Sixteen-strand-side questions aside: mutations on a minibinder against a plant cysteine proteinase inhibitor

The surface being covered here is mostly the face of a β-sheet, greasy across its middle, with acidic residues and a few polar loops at its edge. It belongs to a cysteine proteinase inhibitor from Dioscorea zingiberensis, possibly just one domain of it. The binder is a 67-residue minibinder that lays two helices, a short strand and a small third helix against that face. Every structure and binding effect below is a model prediction, not an experimental result.

Target sequence: MRVQNAHLVFIDVVKVTILPEVEGVIYYITLKASNFGVEQLYEAKVWVKDSTDYIELLDFHHVVDVLKDVETDKEKAHSNLVYFAKFAVKEYNREKNVDLVFVKVVDGRTEPVLDGKLYYITLEASNLGVVRSCEAIVWVKSSNIWPWLELVDFKPLLFSTPADK
Starting binder sequence: SKMTKKELIKALKRIVKHLKEKAKKDPSPMRNAAINLLEQLLEHLEKSDDDDDIEIEIDESAFKKAQ

Here is the predicted structure of the unmutated complex.
């Protein structure tokens, strides 16, 4: 199910830079794509040796725009929460070998950390048609080391505690 | 120092082919995501007009080993 961790839909190519090396070239390919409806920039770094038919993906990452949270309108902020909530449900399903189905985000907040942000998400997911409240914590890294997202915690709330202001 | 879109398409076909072969032997979420997006880029390039709309830069400042 980690294959479903990404649902990339190409939008546009932004830039291709070719860096000559002694034994070949390195391609830096910058693309715009959406992942579960969230538009981001992606950068692939590929080493291609000329006469040896050797090709290696050196890096692939997306740009996490932490400054957008300061300037992002409510629609973009909500779309980011939905994306991370869907990730959380999928990752929980994989870890626990269950089949929760994402329904919606109820609430969310972020907390800056040294390497990116923690997203605290209250969401609803269904299990066998019964909707349950869940709380998830997703770490979205500023560093571009895979995996870019980690599920820190996930609690299906059997006794629902959306006790909020 | 330019590369044509046709040259980029040829390079991308070679890159995607080799990455797919590697993914069969050594799969990873990162490699699979990159392959998926590069395939979509390749499809986009094959459907668009030749030699238009994409500037490909070659950074010769890092090419020093033959000197």
């Amino acid at each position: 199910m980690r294959v479903q961790n990404a649902h990339l839909v190409f939008i546009d190519v932004v830039k291709v830079t070719i860096l000559p090396e002694v034994e070949g070239v390195i391609y830096y390919i910058t693309l715009k794509a959406s992942n579960f409806g969230v538009e981001q920039l992606y950068e692939a770094k590929v080493w291609v040796k000329d006469s040896t038919d050797y090709i290696e993906l050196l890096d692939f990452h997306h740009v996490v725009d932490v400054l957008k949270d300061v300037e992002t309108d409510k629609e973009k902020a909500h779309s980011n929460l939905v994306y991370f909530a869907k990730f959380a449900v999928k990752e929980y399903n994989r870890e626990k070998n269950v089949d929760l189905v994402f329904v919606k985000v109820v609430d969310g907040r972020t907390e800056p950390v040294l390497d990116g942000k923690l997203y605290y998400i209250t969401l609803e997911a269904s299990n066998l048609g019964v909707v349950r409240s869940c709380e998830a914590i997703v770490w979205v890294k500023s560093s571009n080391i895979w995996p870019w997202l980690e599920l820190v915690d996930f609690k299906p709330l059997l006794f629902s505690t959306p006790a909020d202001k | 120092s330019k590369m044509t879109k046709k040259e980029l398409i040829k390079a991308l076909k070679r890159i995607v082919k080799h990455l797919k072969e590697k993914a069969k032997k050594d799969p990873s979420p990162m490699r699979n995501a990159a392959i998926n997006l590069l395939e979509q880029l390749l499809e986009h390039l094959e459907k668009s007009d030749d030699d238009d709309d994409i500037e490909i830069e070659i950074d010769e400042s890092a090419f020093k080993k033959a000197q």

In the starting design, helix 2 of the binder carries much of the greasy contact. Its Leu37 and Leu41 sit over target Phe10 and Leu31, while Ala33 and Ala34 lie against target Phe60. On helix 1, Ile15 rests among target Tyr27, Val46, Val48 and Ile55, and Arg14 forms a salt bridge with target Asp53. The binder's strand pairs with the target's edge near Val16. Each trial below is compared with the parent sequence, meaning the best design up to that point.

1. Trial 1 combines L8I and L12I, both on helix 1. Leu8 packs against target Val16, and Leu12 only grazes target Ile29. The predicted effect is negative, so the parent sequence stays. Ile8 now makes only light contact with Val16, and binder Met3 loses target Tyr27. Isoleucine is as greasy as leucine but shaped differently, which may explain the poorer fit; the pair can't be split.

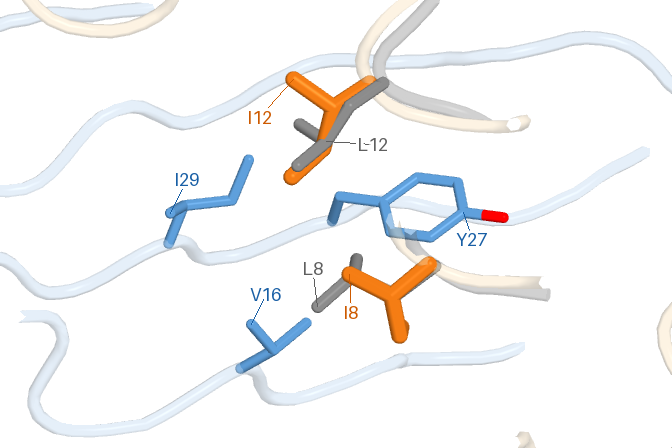
Close-up of L8I and L12I with target Val16, Tyr27 and Ile29; old side chains are gray, new ones orange and target residues blue. These views use one predicted model apiece and draw its polar contacts as dashes; the description keeps to bonds found in a majority of the models.

2. Trial 2 pairs R14H on helix 1 with Q40L on helix 2. Arg14 holds the salt bridge to target Asp53, and the side chain of Gln40 hydrogen-bonds to the backbone of target Leu8 and Phe10. Together the mutations are predicted to diminish binding by a large margin, and the parent sequence is kept. His14 packs on target Ile55 instead, and Leu40 keeps only its packing on Phe10. The likely cost is lost polar and charged pairing, though neither mutation can be blamed alone.

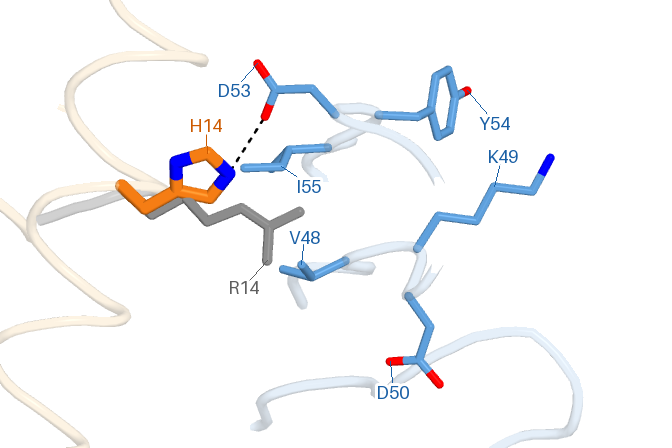
Close-up of R14H with target Val48, Lys49, Asp50, Asp53, Tyr54 and Ile55.

3. Trial 3 brings in L12R and K22R, again on helix 1. Leu12 lightly touches target Ile29, and Lys22 sits loosely by target Tyr54, Ile55 and Glu56. The pair is strongly disfavored by the calculation and is not carried forward. The model no longer places the binder reliably, so there are no new contacts to read. Since K22R keeps the positive charge, the charge that L12R puts near a greasy residue is the likelier problem, but that is only an inference.

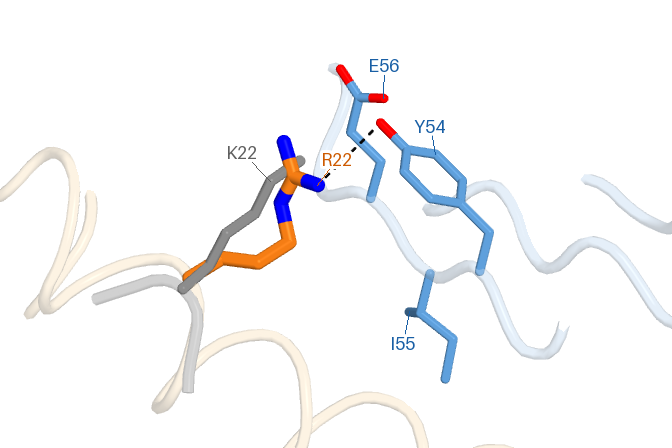
Close-up of K22R with target Tyr54, Ile55 and Glu56.

4. Trial 4 is a single mutation, A11W, on helix 1. Ala11 is a small residue packed against target Tyr27. Predicted binding is far weaker with tryptophan here, and the parent sequence remains in place. Again the model finds no dependable placement for the binder. The simplest reading is size: a bulky side chain probably doesn't fit where alanine did.

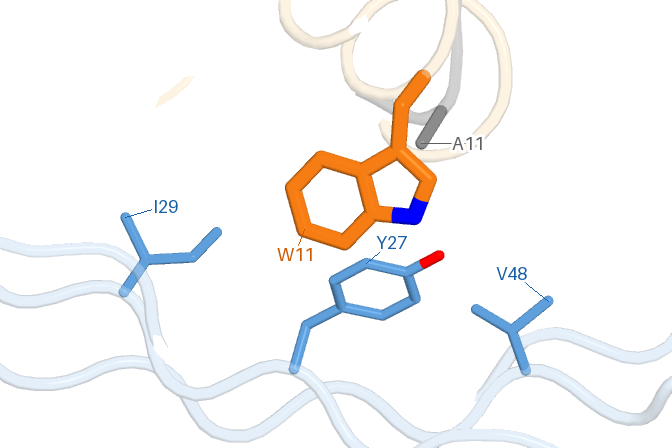
Close-up of A11W with target Tyr27, Ile29 and Val48.

5. Trial 5 tests N36Y on helix 2, where Asn36 has only slight contact with target Leu8. The calculation sees essentially no change, and the parent sequence is retained. Tyr36 packs on Leu8 and its side chain hydrogen-bonds to that residue's backbone, but binder Gln40 loses its hydrogen bonds to the backbone of Leu8 and Phe10. The gain and the loss may roughly cancel.

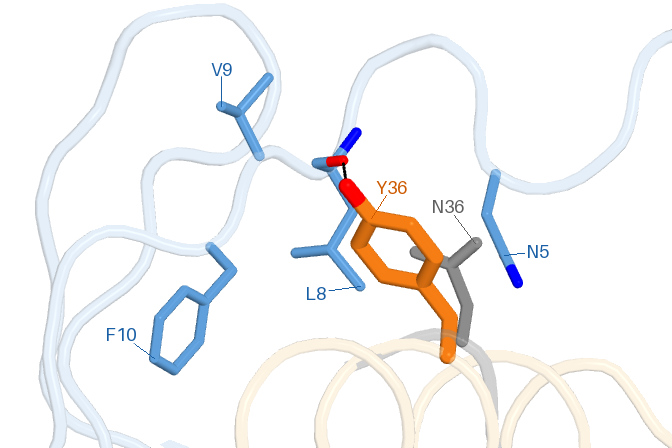
Close-up of N36Y with target Asn5, Leu8, Val9 and Phe10.

6. Trial 6 makes R31K on helix 2. Arg31 lies at the margin, lightly touching target Leu57. Predicted affinity is about level with before, so the mutation is not adopted. Lys31 packs more fully on Leu57, and binder Lys22 picks up a hydrogen bond to target Tyr54. Both side chains are long and positively charged, which fits the flat result.

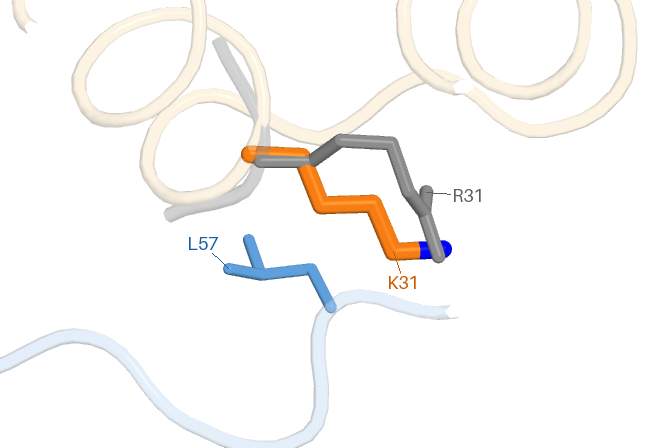
Close-up of R31K with target Leu57.

7. Trial 7 changes the binder's strand with D59A. Asp59 runs lightly along target Thr17, Ile18, Leu19 and Pro20. The predicted effect is neutral, and the parent sequence stands. Ala59 gains a backbone hydrogen bond with Ile18, and binder Ser61 adds a side-chain hydrogen bond to the backbone of Pro20. Those extra contacts would suggest an improvement, so they don't explain why none is predicted.

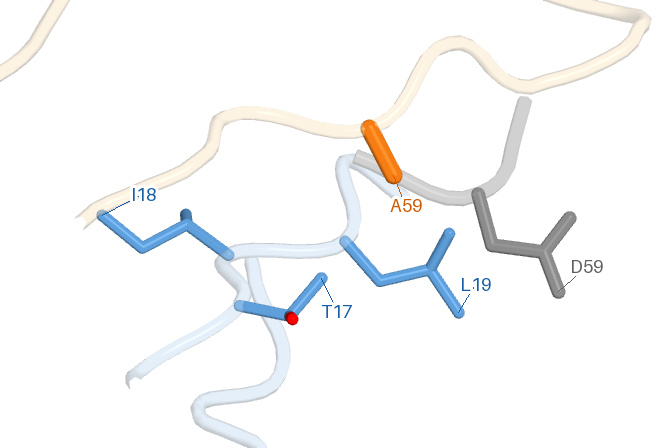
Close-up of D59A with target Thr17, Ile18 and Leu19.

8. Trial 8 joins A33I and N36W on helix 2. Ala33 packs on target Phe60, and Asn36 barely reaches target Leu8. The combination is expected to reduce affinity, leaving the parent sequence unchanged. The new side chains do reach more: Ile33 touches target Val3, Phe60 and Trp146, and Trp36 covers Leu8 and Val9. Yet binder Pro29, Ala34 and Leu37 each lose a contact, so the added bulk may disturb the packing around it. Which mutation matters more is unclear.

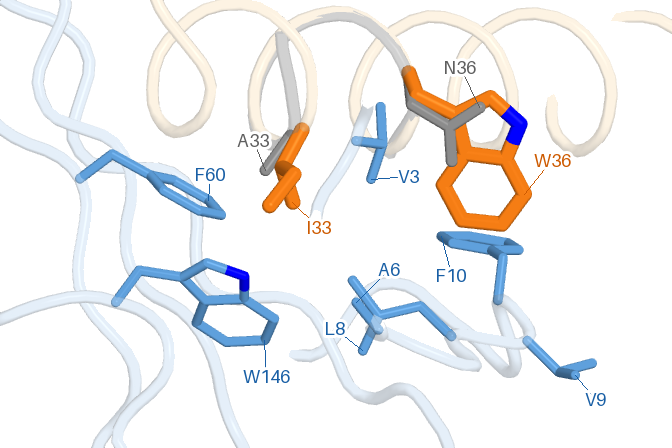
Close-up of A33I and N36W with target Val3, Ala6, Leu8, Val9, Phe10, Phe60 and Trp146.

9. Trial 9 is L41F, in the middle of helix 2. Leu41 packs on target Phe10, Val13 and Leu31. This one is favored by the calculation, and L41F becomes part of the parent sequence. Phe41 keeps all three contacts and adds target Val16 and Ile29. A larger, aromatic side chain probably covers this greasy patch better.

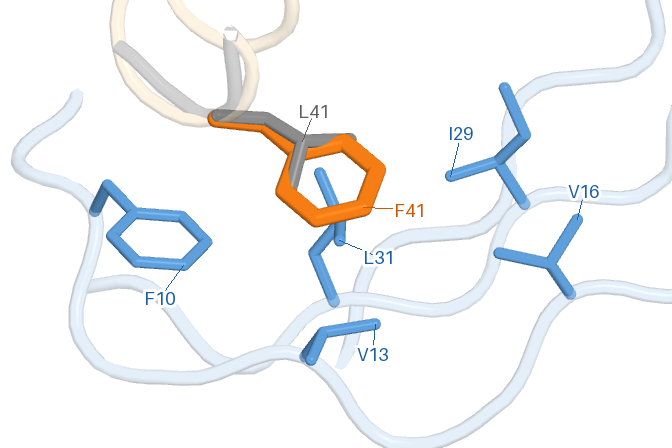
Close-up of L41F with target Phe10, Val13, Val16, Ile29 and Leu31.

10. Trial 10 couples L19W on helix 1 with F41I on helix 2. Leu19 packs on target Leu57, and Phe41 spans target Phe10, Val13, Val16, Ile29 and Leu31. Predicted binding is much weaker, so Leu19 and Phe41 both stay. The binder's placement is no longer reliable in the model, which leaves no contacts to compare. One mutation adds bulk and the other removes an aromatic ring; the trial can't say which does the damage.

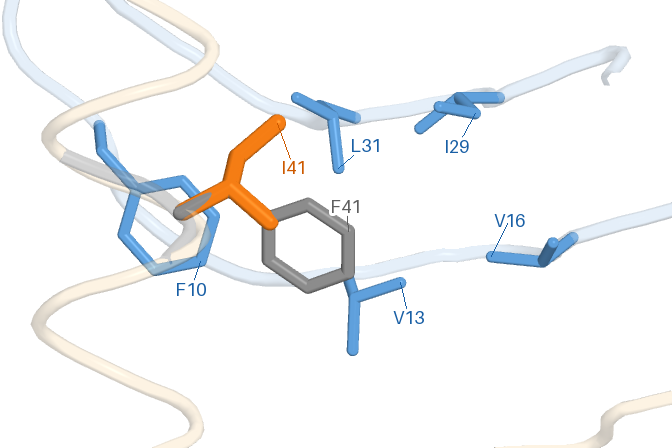
Close-up of F41I, laid onto the earlier design's pose, with target Phe10, Val13, Val16, Ile29 and Leu31.

11. Trial 11 sets I15L on helix 1 beside E60V in a loop. Ile15 packs on target Tyr27, Val46, Val48 and Ile55, while Glu60 scarcely touches target Pro20. The two are predicted to diminish binding heavily, and the parent sequence holds. Leu15 loses Tyr27 and Val48 and turns up against Glu56 and Leu57; Val60 has no lasting contact. Leucine matches isoleucine in size and greasiness, so shape may be what counts at 15, though E60V can't be cleared.

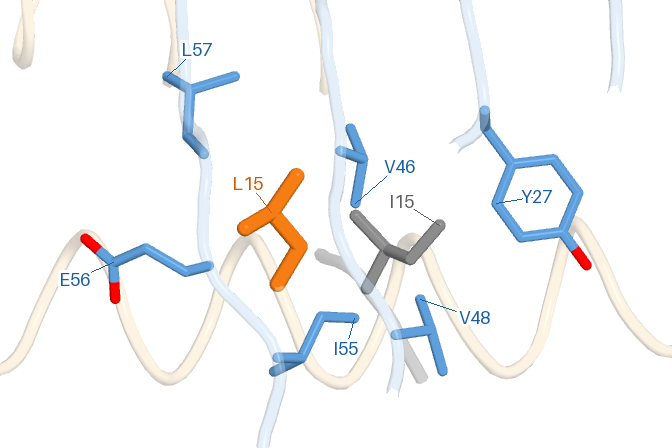
Close-up of I15L with target Tyr27, Val46, Val48, Ile55, Glu56 and Leu57.

12. Trial 12 puts L8F on helix 1 together with E55P in the loop before the binder's strand. Leu8 packs on target Val16, and Glu55 shares a backbone hydrogen bond with that same residue. The pair is predicted to boost binding, and both mutations enter the parent sequence. Phe8 holds Val16 and adds target Tyr27; Pro55 keeps the backbone hydrogen bond and packs on target Lys15. Broader greasy and aromatic contact is a plausible reason, with the credit shared.

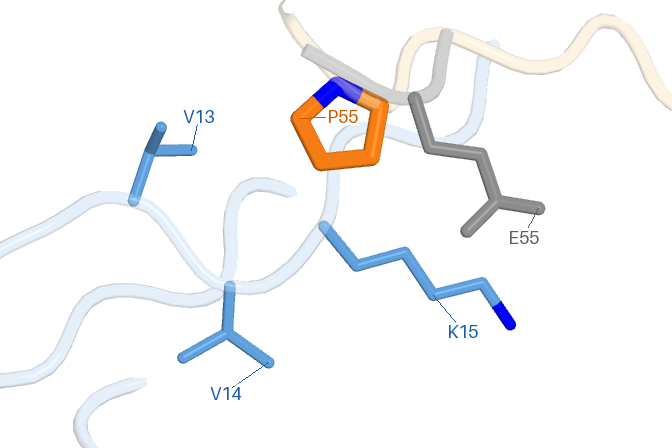
Close-up of E55P with target Val13, Val14 and Lys15.

13. Trial 13 makes E60D, in the loop after the strand. Glu60 has no lasting contact with the target at this stage. Predicted binding doesn't shift noticeably, and Glu60 is kept. Asp60 just brushes target Pro20, and binder Ile54 now packs on target Val13. The acidic charge is the same and the position lies at the margin, so little change is reasonable.

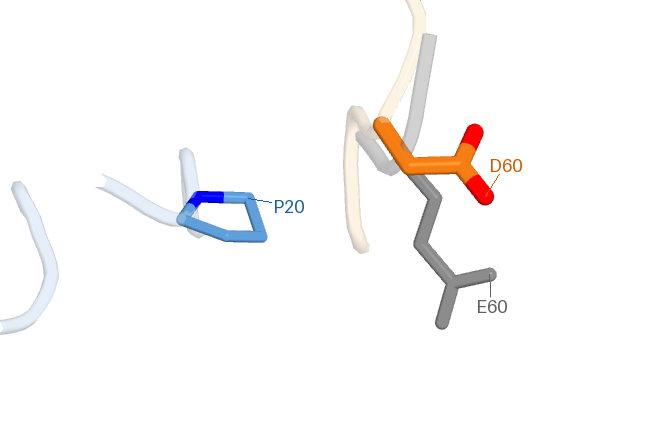
Close-up of E60D with target Pro20.

14. Trial 14 is F41I by itself. Phe41 packs on target Phe10, Val13, Ile29 and Leu31. Its predicted effect is negative, and Phe41 remains in the parent sequence. Ile41 loses Ile29, while binder Leu37 drops its contacts with target Ala33 and Tyr42. With no second mutation to confuse things, the smaller, non-aromatic side chain is the likely cause.

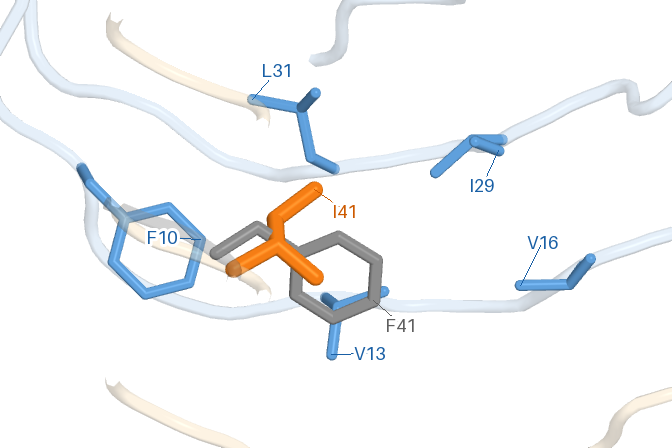
Close-up of F41I with target Phe10, Val13, Val16, Ile29 and Leu31.

15. Trial 15 combines M3W near the start of the chain with H18E on helix 1. Met3 packs on target Ile18; His18 packs on target Ile55 and its side chain hydrogen-bonds to that residue's backbone. The calculation rates the result as about equal, and the parent sequence carries on. Trp3 gains target Tyr27, whereas Glu18 brings a negative charge close to target Asp53. A benefit and a penalty may offset each other, but the pair hides any separate effects.

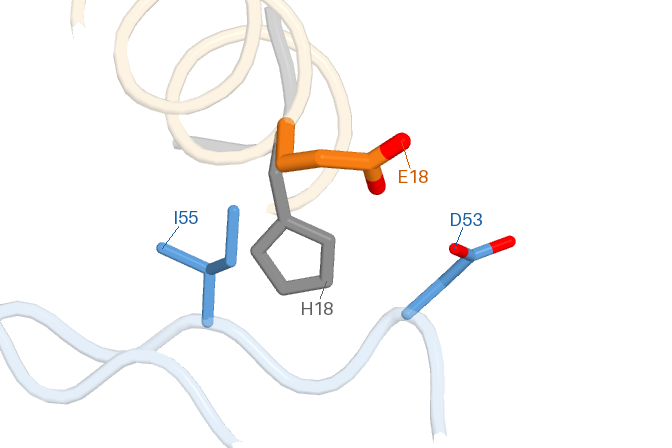
Close-up of H18E with target Asp53 and Ile55.

16. Trial 16 pairs A33K on helix 2 with F63N on helix 3. Ala33 packs on target Phe60 and Trp146, and Phe63 packs on target Pro20. The change is disfavored by the calculation, and neither mutation is taken up. Lys33 touches target Ala6 and Phe60 but loses Trp146, and Asn63 has no steady partner. Charged and polar side chains probably suit these greasy spots less well, with the blame unassigned.

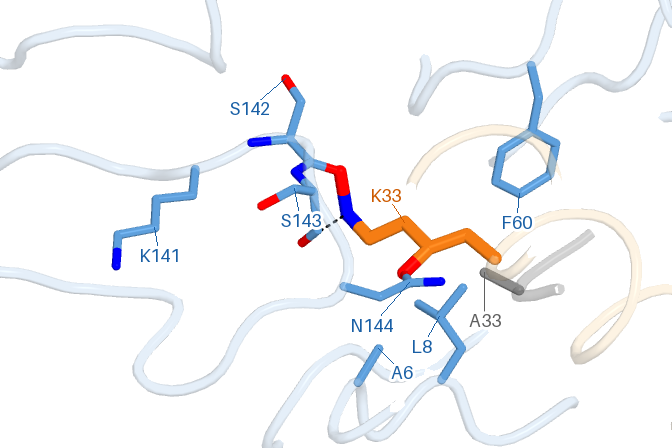
Close-up of A33K with target Ala6, Leu8, Phe60, Lys141, Ser142, Ser143 and Asn144.

The best design overall is therefore the starting sequence plus L41F, L8F and E55P, and its predicted binding is stronger than the start's.

Final binder sequence: SKMTKKEFIKALKRIVKHLKEKAKKDPSPMRNAAINLLEQFLEHLEKSDDDDDIPIEIDESAFKKAQ

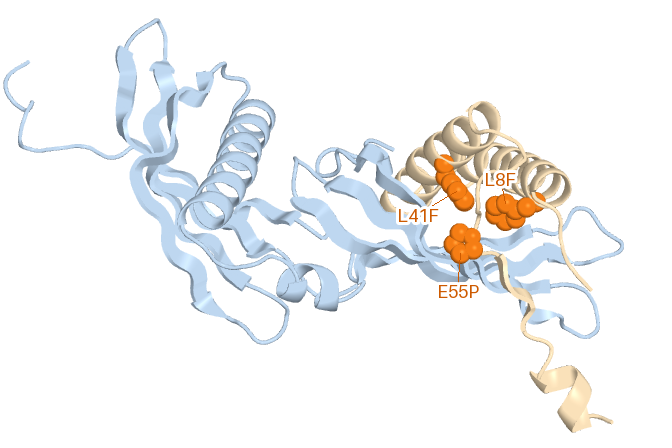
The whole final complex, with the target pale blue, the binder pale orange and the side chains that differ from the start shown as orange spheres.

What this target wants, as far as the predictions go, is a greasy, well-shaped core with polar contacts at its edge. The clearest lesson is binder position 41, over target Phe10, Val13, Ile29 and Leu31: phenylalanine is favored over both leucine and isoleucine, each compared in a single-mutation trial. Position 8, by target Val16 and Tyr27, also seems to favor phenylalanine, and proline is acceptable at 55, but those two arrived together. Position 11 calls for something small; tryptophan there is strongly disfavored. Position 33 looks best as alanine, since isoleucine and lysine both came with weaker predictions, each alongside another mutation. Isoleucine at 15 and leucine at 19 are sensible to keep, with the same caution. Leu37 has wide greasy contact but was never varied.

At the edge, Arg14 opposite target Asp53 is worth keeping, and so, less certainly, is Gln40: its hydrogen bonds vanish in trial 5 without a predicted loss. Positions 31, 59 and 36 tolerate the single changes tried (lysine, alanine and tyrosine), as 60 does aspartate. The predictions advise against forcing bulk into tight spots, and they give reason to be wary of placing charge against the greasy face. They also show that more contacts do not always mean stronger predicted binding.